# Substitutions in a minibinder against a Flavobacteriaceae serine acetyltransferase

The target was serine acetyltransferase, an enzyme of cysteine biosynthesis, from Flavobacteriaceae. The sequence used may represent one domain of the protein.

Target sequence: MKKLKKLVLSDLKRYGYENNFFNAYFKIPGFRFSLYLRITQSLKSNKILYNLCKIMLRQMSYKYGIDIYPTTRIGKGFYIGHFGGIVVNGNTSIGNNVNISQGVTIGRISNGKNQGVPVIGDLVWLGASSVIVGGITIGSGSVIGPGSYVNFDVPENCLVMGNPGKIIKTGYINGMNNNICV

The site lay in the N-terminal part of the chain, on a largely helical surface with aliphatic and aromatic side chains and several lysines. A 65-residue minibinder faced it with its first and third helices.

Starting binder sequence: SFEDALEEIAKYMPNLDIMSDEELEKLIKKAKKKVGPEDKEMFYMVLGFFRMLRQMMKKMRKAKQ

The two are predicted to dock like this:
């Protein structure tokens, strides 16, 4: 319970709704889902309640089309831009101040060179309908462009575009500076 | 504090579905005294989640009968 307030306020800040909790809750489905996810994670030490909360979170996942398991490690300031078509493997690690757009898949590769699940750095922007798969790292500050397919390591501060994905800029300054949590 | 208020309610979480509406409201009133004005909105939204959980627990108990 000690982390819950801090994490929820950090998420709220990303939407520009500091001190406006009720409006964020009722107007922003991504924030509402993140709130339920954070509450569920805060109850992990109580197996009975945690399992009941997971069932309820599944109902919310069906409602919003946001499938993020409570096992997922998610840093402060998580921003879900739009709901629908979001699927995140439960072994994923997501850093601070990450934007995830609608239609994003973060998936596992079961065999081969890039076997595993992704690690997402801080200040990463995951563009709409992008697919990030395998035991790869998405470096902090990088932008994965809409519709991109990424199955390789991406350094810090890169722009990735395309299917298959390609790094098209390095030293890239992304525009995701609004409402960042320190 | 907000955390103290939630922990007060959490003590009774295993019996949340068995607790009467009156007992629950007394517990919430007691816990609310620990919440500063700046945290009341968040406290009510987290309580909303717990109320939904309580209703689900009641449905599951009823379905086993």
């Amino acid at each position: 319970m000690k982390k819950l307030k801090k994490l929820v306020l950090s998420d709220l800040k990303r939407y520009g709704y500091e001190n406006n909790f009720f409006n964020a809750y009722f107007k922003i489905p991504g924030f509402r889902f993140s709130l339920y996810l954070r509450i569920t994670q805060s109850l992990k030490s109580n197996k009975i309640l945690y399992n009941l909360c997971k069932i309820m979170l599944r109902q919310m996942s069906y409602k919003y089309g946001i499938d993020i398991y409570p096992t997922t490690r998610i840093g402060k300031g998580f921003y879900i831009g739009h709901f629908g078509g979001i699927v995140v493997n439960g072994n994923t690690s997501i850093g601070n101040n990450v934007n995830i757009s609608q239609g994003v898949t973060i998936g596992r590769i079961s065999n081969g060179k890039n076997q595993g699940v992704p690690v997402i750095g801080d200040l990463v922007w995951l563009g709409a309908s992008s697919v990030i798969v395998g035991g790869i790292t998405i470096g902090s500050g990088s932008v994965i462009g809409p519709g991109s397919y990424v199955n390789f390591d991406v350094p810090e501060n890169c722009l990735v575009m395309g299917n298959p994905g390609k790094i098209i800029k390095t030293g890239y300054i992304n525009g995701m500076n609004n409402n960042i949590c320190v | 504090s907000f955390e103290d208020a939630l922990e007060e309610i959490a003590k009774y979480m295993p019996n949340l579905d068995i607790m009467s509406d009156e007992e629950l409201e007394k517990l919430i009133k007691k816990a609310k005294k620990k919440v500063g004005p700046e945290d009341k909105e968040m406290f009510y939204m987290v309580l909303g989640f717990f109320r939904m959980l309580r209703q689900m627990m009641k449905k599951m108990r009823k379905a086993k009968q």

All structures and effects on binding were computed, not measured. Each mutant was made from the best design so far, called the incumbent, and compared with it.

## Glu41→Lys

Following Glu41→Lys, the complex was predicted to be far less stable. Glu41, in the binder's third helix, had packed against target Phe21 and Phe22 and hydrogen-bonded to the backbone of both. Lysine kept only the packing on Phe22, and a new contact between binder Glu3 and target Met1 did not compensate. A carboxylate can accept hydrogen bonds from backbone amides whereas lysine cannot, which probably contributed to the loss.

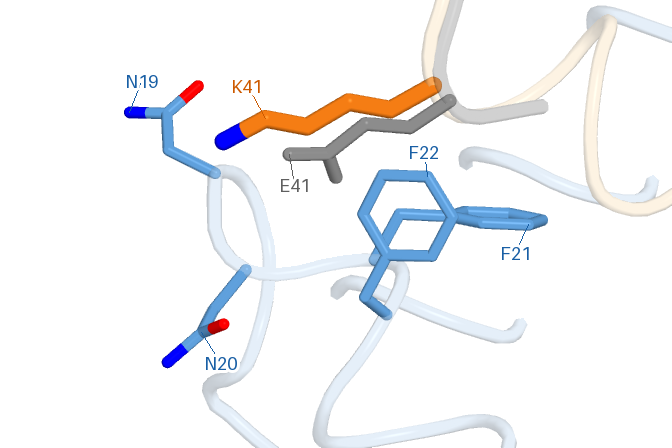
Glu41→Lys beside target Asn19, Asn20, Phe21 and Phe22, with the old side chain in gray, the new one in orange and target residues in blue. Each close-up shows one of several predicted models, with close polar atoms joined by dashes; a bond that most other predictions lack is treated as absent in the text.

## Glu3→Trp

Predicted binding by the Glu3→Trp mutant trailed far behind that of the incumbent. Glu3, near the start of the first helix, had rested against target Lys2. The mutant could not be placed reliably on the target, so its contacts were unknown. A large, uncharged ring may have been a poor substitute for an acid beside the target's lysine-rich N-terminus.

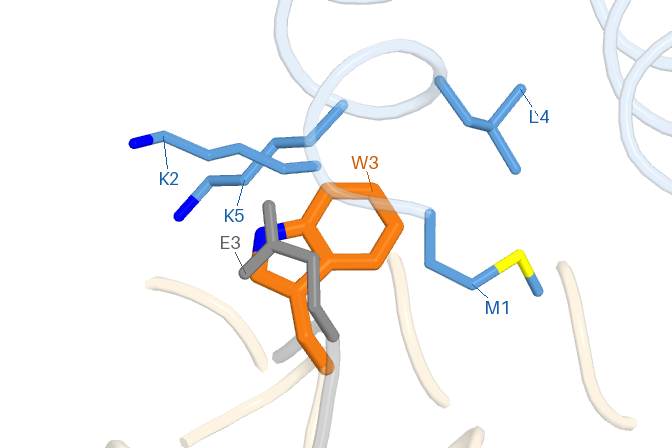
Glu3→Trp with target Met1, Lys2, Leu4 and Lys5.

## Met13→Val

Met13→Val was predicted to render the binder less potent at binding the target. Both methionine and valine packed against target Leu49 from this first-helix position, so the contacts did not explain the decline. Valine's shorter reach and lower helix propensity were possible causes.

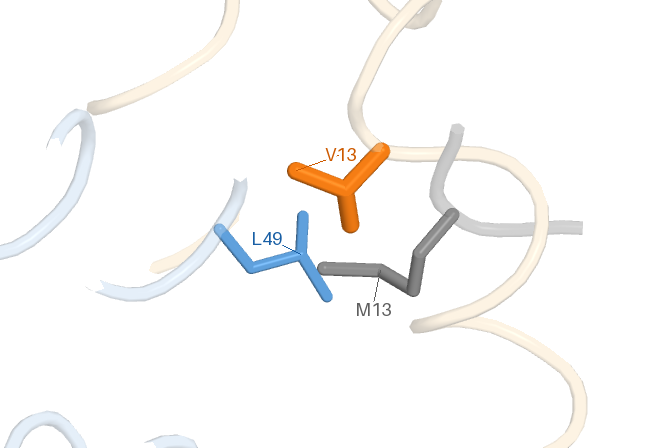
Met13→Val beside target Leu49.

## Glu41→Leu

The modelled effect of Glu41→Leu was a large reduction in binding. No dependable pose emerged for the mutant. Leucine might seem suited to target Phe21 and Phe22, but it cannot make the hydrogen bonds that glutamate had made to their backbone. Together with the lysine result, this suggested that the position needed a hydrogen-bond acceptor more than a hydrophobic surface.

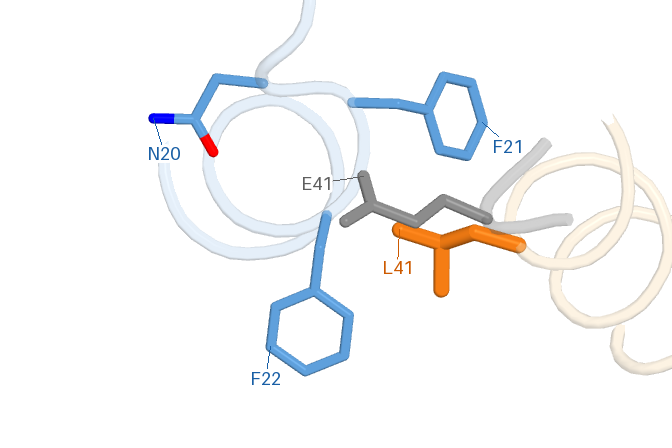
Glu41→Leu with target Asn20, Phe21 and Phe22.

## Met52→Phe

When Met52→Phe was introduced, predicted affinity fell sharply. Binder Met52, in the third helix, had lain against target Tyr36 and Met56, and the mutant's position on the target was uncertain. A flexible methionine can mould itself to its neighbours, and the rigid, wider ring may not have fitted the same space.

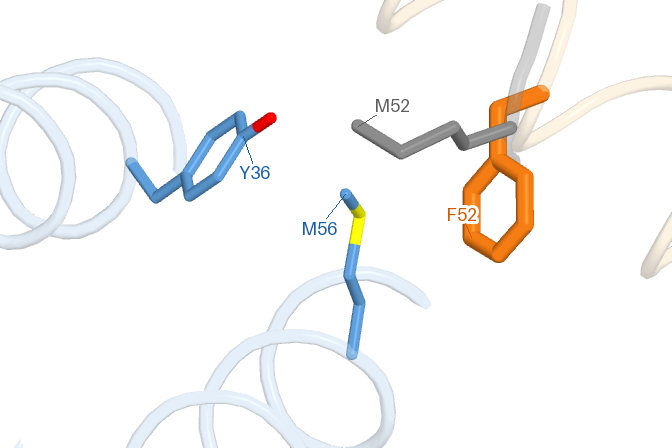
Binder Met52→Phe beside target Tyr36 and Met56.

## Met45→Ala

Following Met45→Ala, the modelled complex was far more stable. Met45, in the third helix, had packed against target Phe21, Phe22 and Tyr25. Alanine still touched Phe21 and Tyr25 but no longer reached Phe22, and binder Glu41 lost its hydrogen bond to the Phe21 backbone.

The gain was therefore not explained by added contacts. Methionine may have crowded the aromatic cluster, whereas a small, helix-favoring residue could let the binder settle against it. This mutant became the incumbent, and Ala45 was carried forward.

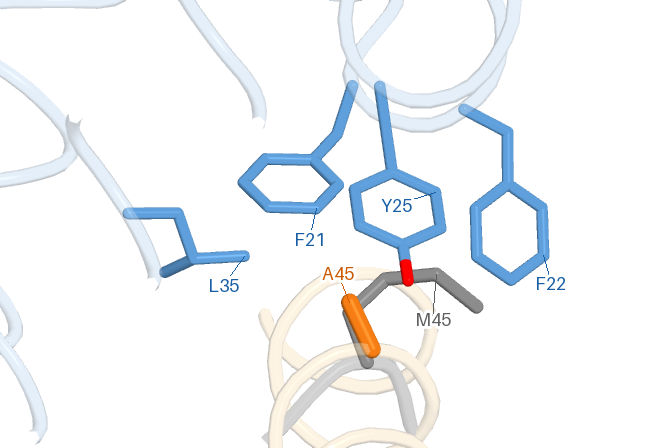
Met45→Ala with target Phe21, Phe22, Tyr25 and Leu35.

## Lys64→Met

Computed binding by the Lys64→Met mutant resembled that of the incumbent. Neither side chain made lasting contact with the target from this position at the end of the third helix, so the added hydrophobic surface apparently had no partner. Lys64 was retained.

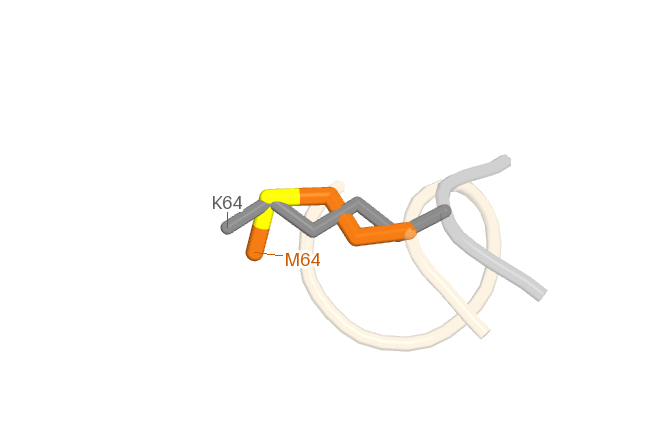
Lys64→Met, with no target residue close enough to be drawn.

## Glu3→Pro

Glu3→Pro was expected to make the binder less potent than the incumbent. Proline packed against target Lys2, as glutamate had. Because proline is often tolerated in the first turn of a helix, the loss of negative charge near the target's lysines was a plausible cause, and one shared with the tryptophan mutant.

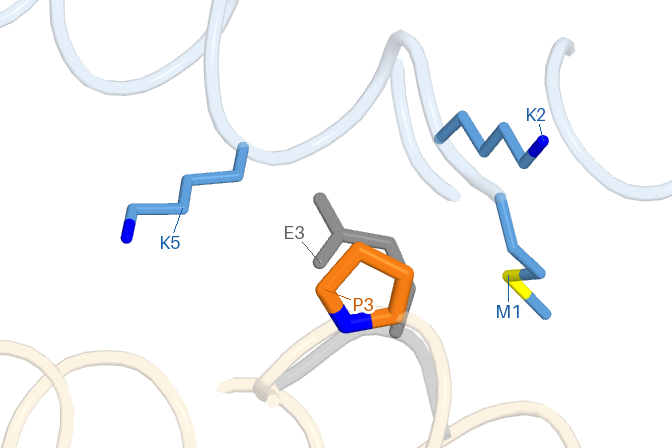
Glu3→Pro with target Met1, Lys2 and Lys5.

## Asp39→Ala

The predicted effect of Asp39→Ala was to reduce binding. Asp39, in the third helix, had packed against target Lys5 and formed a salt bridge with it, whereas alanine only grazed that lysine. In the first helix, binder Phe2 gained contact with target Leu4, and binder Glu3 gained packing on target Met1 and a hydrogen bond to the Lys5 backbone. These additions apparently did not make up for the lost ion pair.

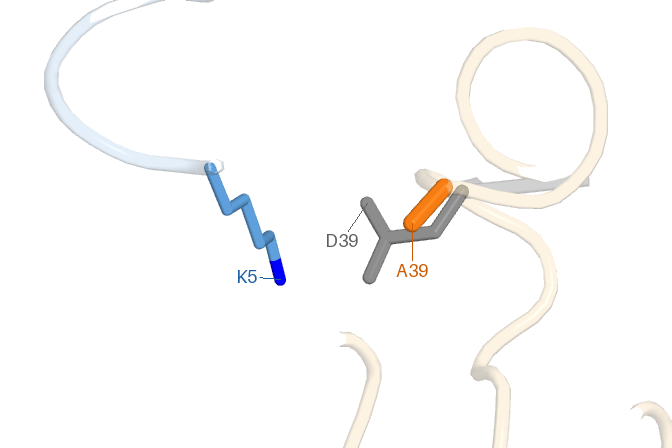
Asp39→Ala beside target Lys5.

## Glu3→Lys

With Glu3→Lys in the binder, computed affinity dropped steeply. Glutamate's packing on target Lys2 gave way to no persistent contact, and binder Glu7 lost its packing on target Met1. Repulsion from target Lys2 and Lys5 was a likely contributor. Tryptophan, proline and lysine had all removed the acid and all lowered predicted binding, consistent with a preference for negative charge here.

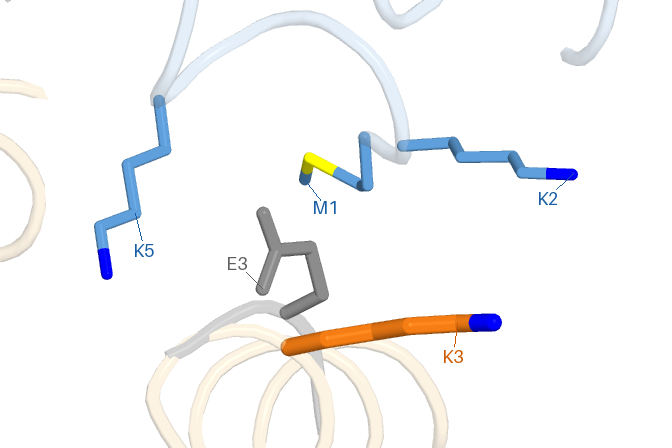
Glu3→Lys with target Met1, Lys2 and Lys5.

## Glu7→Asp

After Glu7→Asp, the complex was predicted to be about equally stable. Glu7, in the first helix, had packed against target Met1, and the shorter aspartate instead hydrogen-bonded to that residue's backbone. Binder Glu3 gained a hydrogen bond to the backbone of target Lys5, and binder Phe50 gained packing on Met1. With the charge conserved, these changes seemed to balance out, and Glu7 was kept.

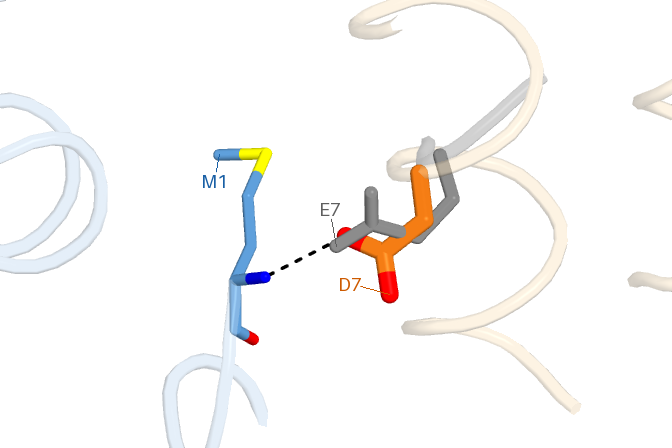
Glu7→Asp beside target Met1.

## Ala45→Gln

Modelled binding by the Ala45→Gln mutant fell far short of the incumbent's. Glutamine touched target Phe21 and Tyr25, as alanine had, but binder Tyr44 lost its packing on target Phe22. New contacts of binder Glu3, Met13 and Phe50 with target Lys5, Leu43 and Met1, respectively, did not offset the change.

Both hydrophobic methionine and polar glutamine had now fared much worse than alanine. Size was thus the simplest common explanation, although placing an amide among aromatic rings may have added to the cost.

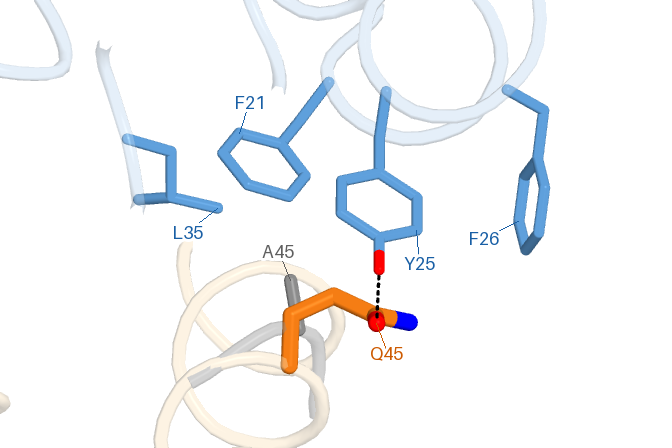
Ala45→Gln with target Phe21, Tyr25, Phe26 and Leu35.

## Phe50→Lys

Phe50→Lys was predicted to leave the binder far less potent. In the incumbent, this third-helix phenylalanine only brushed target Met1 and Ile39, yet the mutant yielded no trustworthy pose. Such light contact did not account for so large an effect. Lysine may have brought a charge into hydrophobic surroundings or disturbed the packing of the binder's own helices.

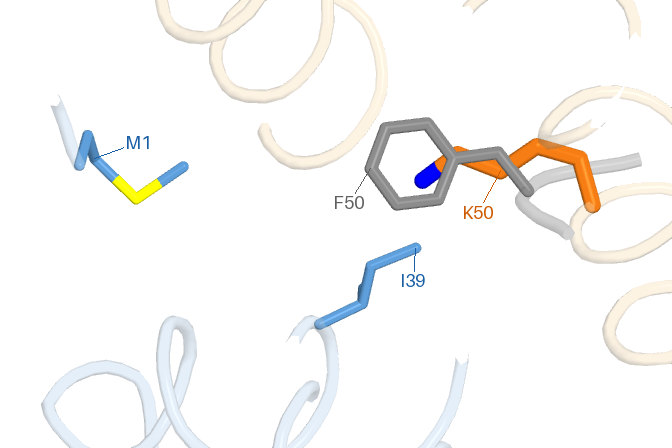
Phe50→Lys with target Met1 and Ile39.

## Pro14→Leu

The computed effect of Pro14→Leu was to improve binding. Pro14, in the first helix, had scarcely reached target Leu49. Leucine packed against it, while the neighbouring binder Met13 lost that contact. Along the same helix, Glu7 gained packing on target Leu43, and Glu3 gained packing on target Met1 and a hydrogen bond to the backbone of target Lys5.

Leucine offers a larger hydrophobic side chain and restores the backbone amide hydrogen that proline lacks, so better packing and a more regular helix could both have helped. This mutant became the incumbent, carrying Leu14 along with Ala45.

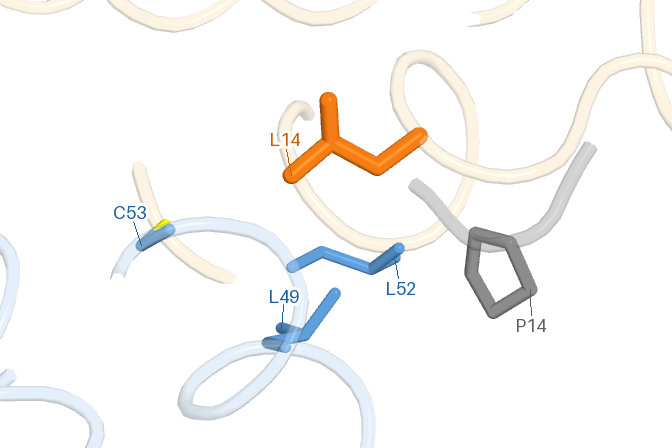
Pro14→Leu with target Leu49, Leu52 and Cys53, the old binder superimposed on the new pose.

## Met57→Trp

When Met57→Trp was introduced, predicted affinity held about steady. Methionine had packed against target Leu52 from the third helix, and tryptophan reached both Leu52 and Ile48. Binder Met13, Leu14 and Met56 gained contacts with target Leu49, Ile48 and Leu52, respectively. However, binder Glu7 lost target Leu43, and binder Phe50 lost target Ile39 and Leu43. The larger ring appeared to redistribute packing without a net benefit, and Met57 was retained.

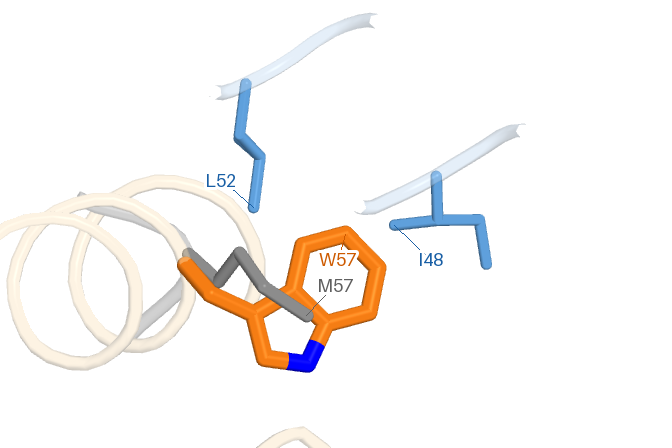
Met57→Trp with target Ile48 and Leu52, the old binder superimposed on the new pose.

## Phe50→Lys

Following Phe50→Lys, this time in the binder carrying Leu14, the predicted complex was far less stable. Phe50 had here been packed against target Met1, Ile39, Leu43 and Cys53, and the mutant again could not be positioned with confidence. A charge would be costly in such a nonpolar patch. Since the loss was large whether Phe50 touched the target lightly or extensively, a role in the binder's own fold also remained possible.

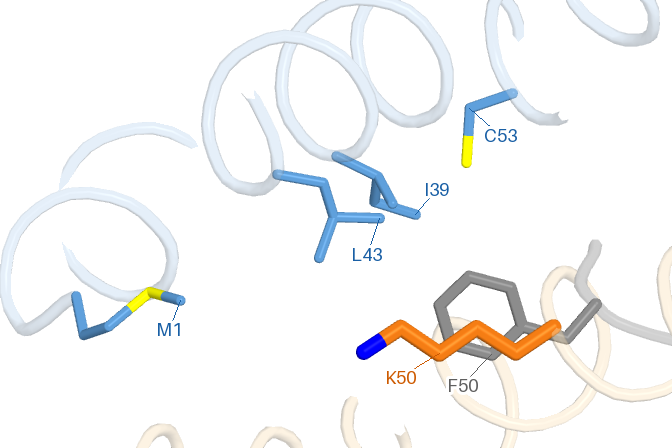
Phe50→Lys with target Met1, Ile39, Leu43 and Cys53.

## Tyr44→Asp

Predicted binding by the Tyr44→Asp mutant trailed that of the incumbent. Tyr44, in the third helix, had packed against target Phe22, whereas aspartate made no sustained contact. The first helix also changed partners: binder Glu3 moved from target Met1 to Lys2, Glu7 lost its packing and hydrogen bond with Met1, and Met13 gained target Leu43 and Leu49. Loss of the aromatic pairing was the most direct explanation, and Tyr44 was kept.

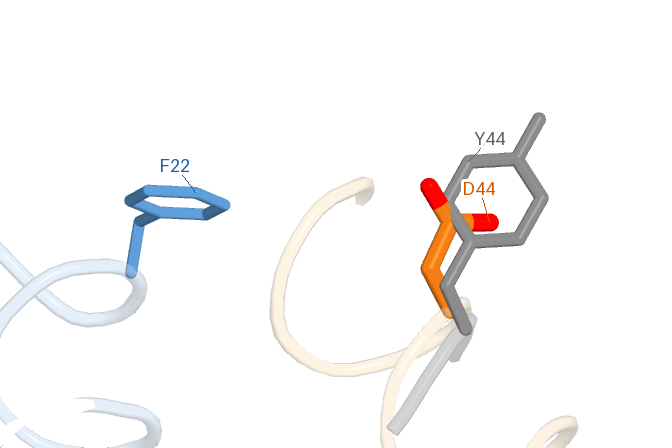
Tyr44→Asp beside target Phe22.

## Final design and preferences of the target

The best design overall was Pro14→Leu/Met45→Ala. It was predicted to bind far better than the starting design, and its interface was modelled with confidence.

Final binder sequence: SFEDALEEIAKYMLNLDIMSDEELEKLIKKAKKKVGPEDKEMFYAVLGFFRMLRQMMKKMRKAKQ

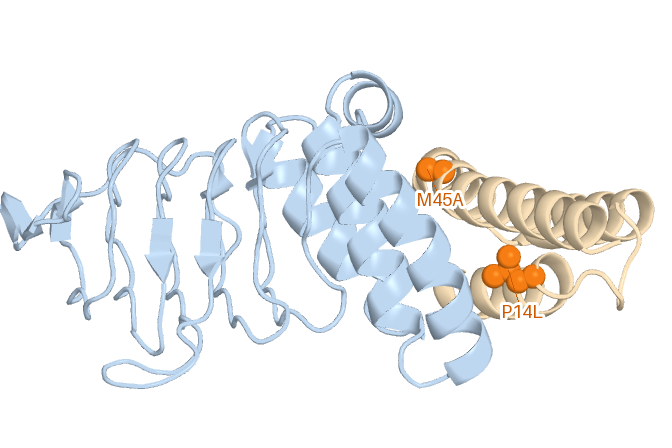
The final complex, with the target in pale blue, the binder in pale orange and the substituted side chains, Leu14 and Ala45, as orange spheres.

The predictions favored a hydrophobic face on the binder's third helix, with side chains sized to their surroundings. At the target's Phe21, Phe22 and Tyr25 cluster, they preferred a small alanine at binder position 45 and an aromatic tyrosine at 44. Further along, they favored Phe50 against target Met1, Ile39, Leu43 and Cys53, and flexible Met52 against target Tyr36 and Met56. Binder Phe2, Leu6, Met42, Val46, Phe49, Leu53 and Met56 also packed against the target but were not varied. Near target Leu49, the first helix did better with leucine at 14 and methionine at 13.

Around this face, the predictions favored acids: binder Glu41 to hydrogen-bond to the backbone of target Phe22, Asp39 to pair with target Lys5, and Glu3 beside the target's basic N-terminus. They disfavored removing those acids, placing lysine at 3, 41 or 50, and adding bulk at 45 or a rigid ring at 52. The substitutions tried at binder positions 7, 57 and 64 made little predicted difference, and additional contacts alone were not a reliable sign of a better design.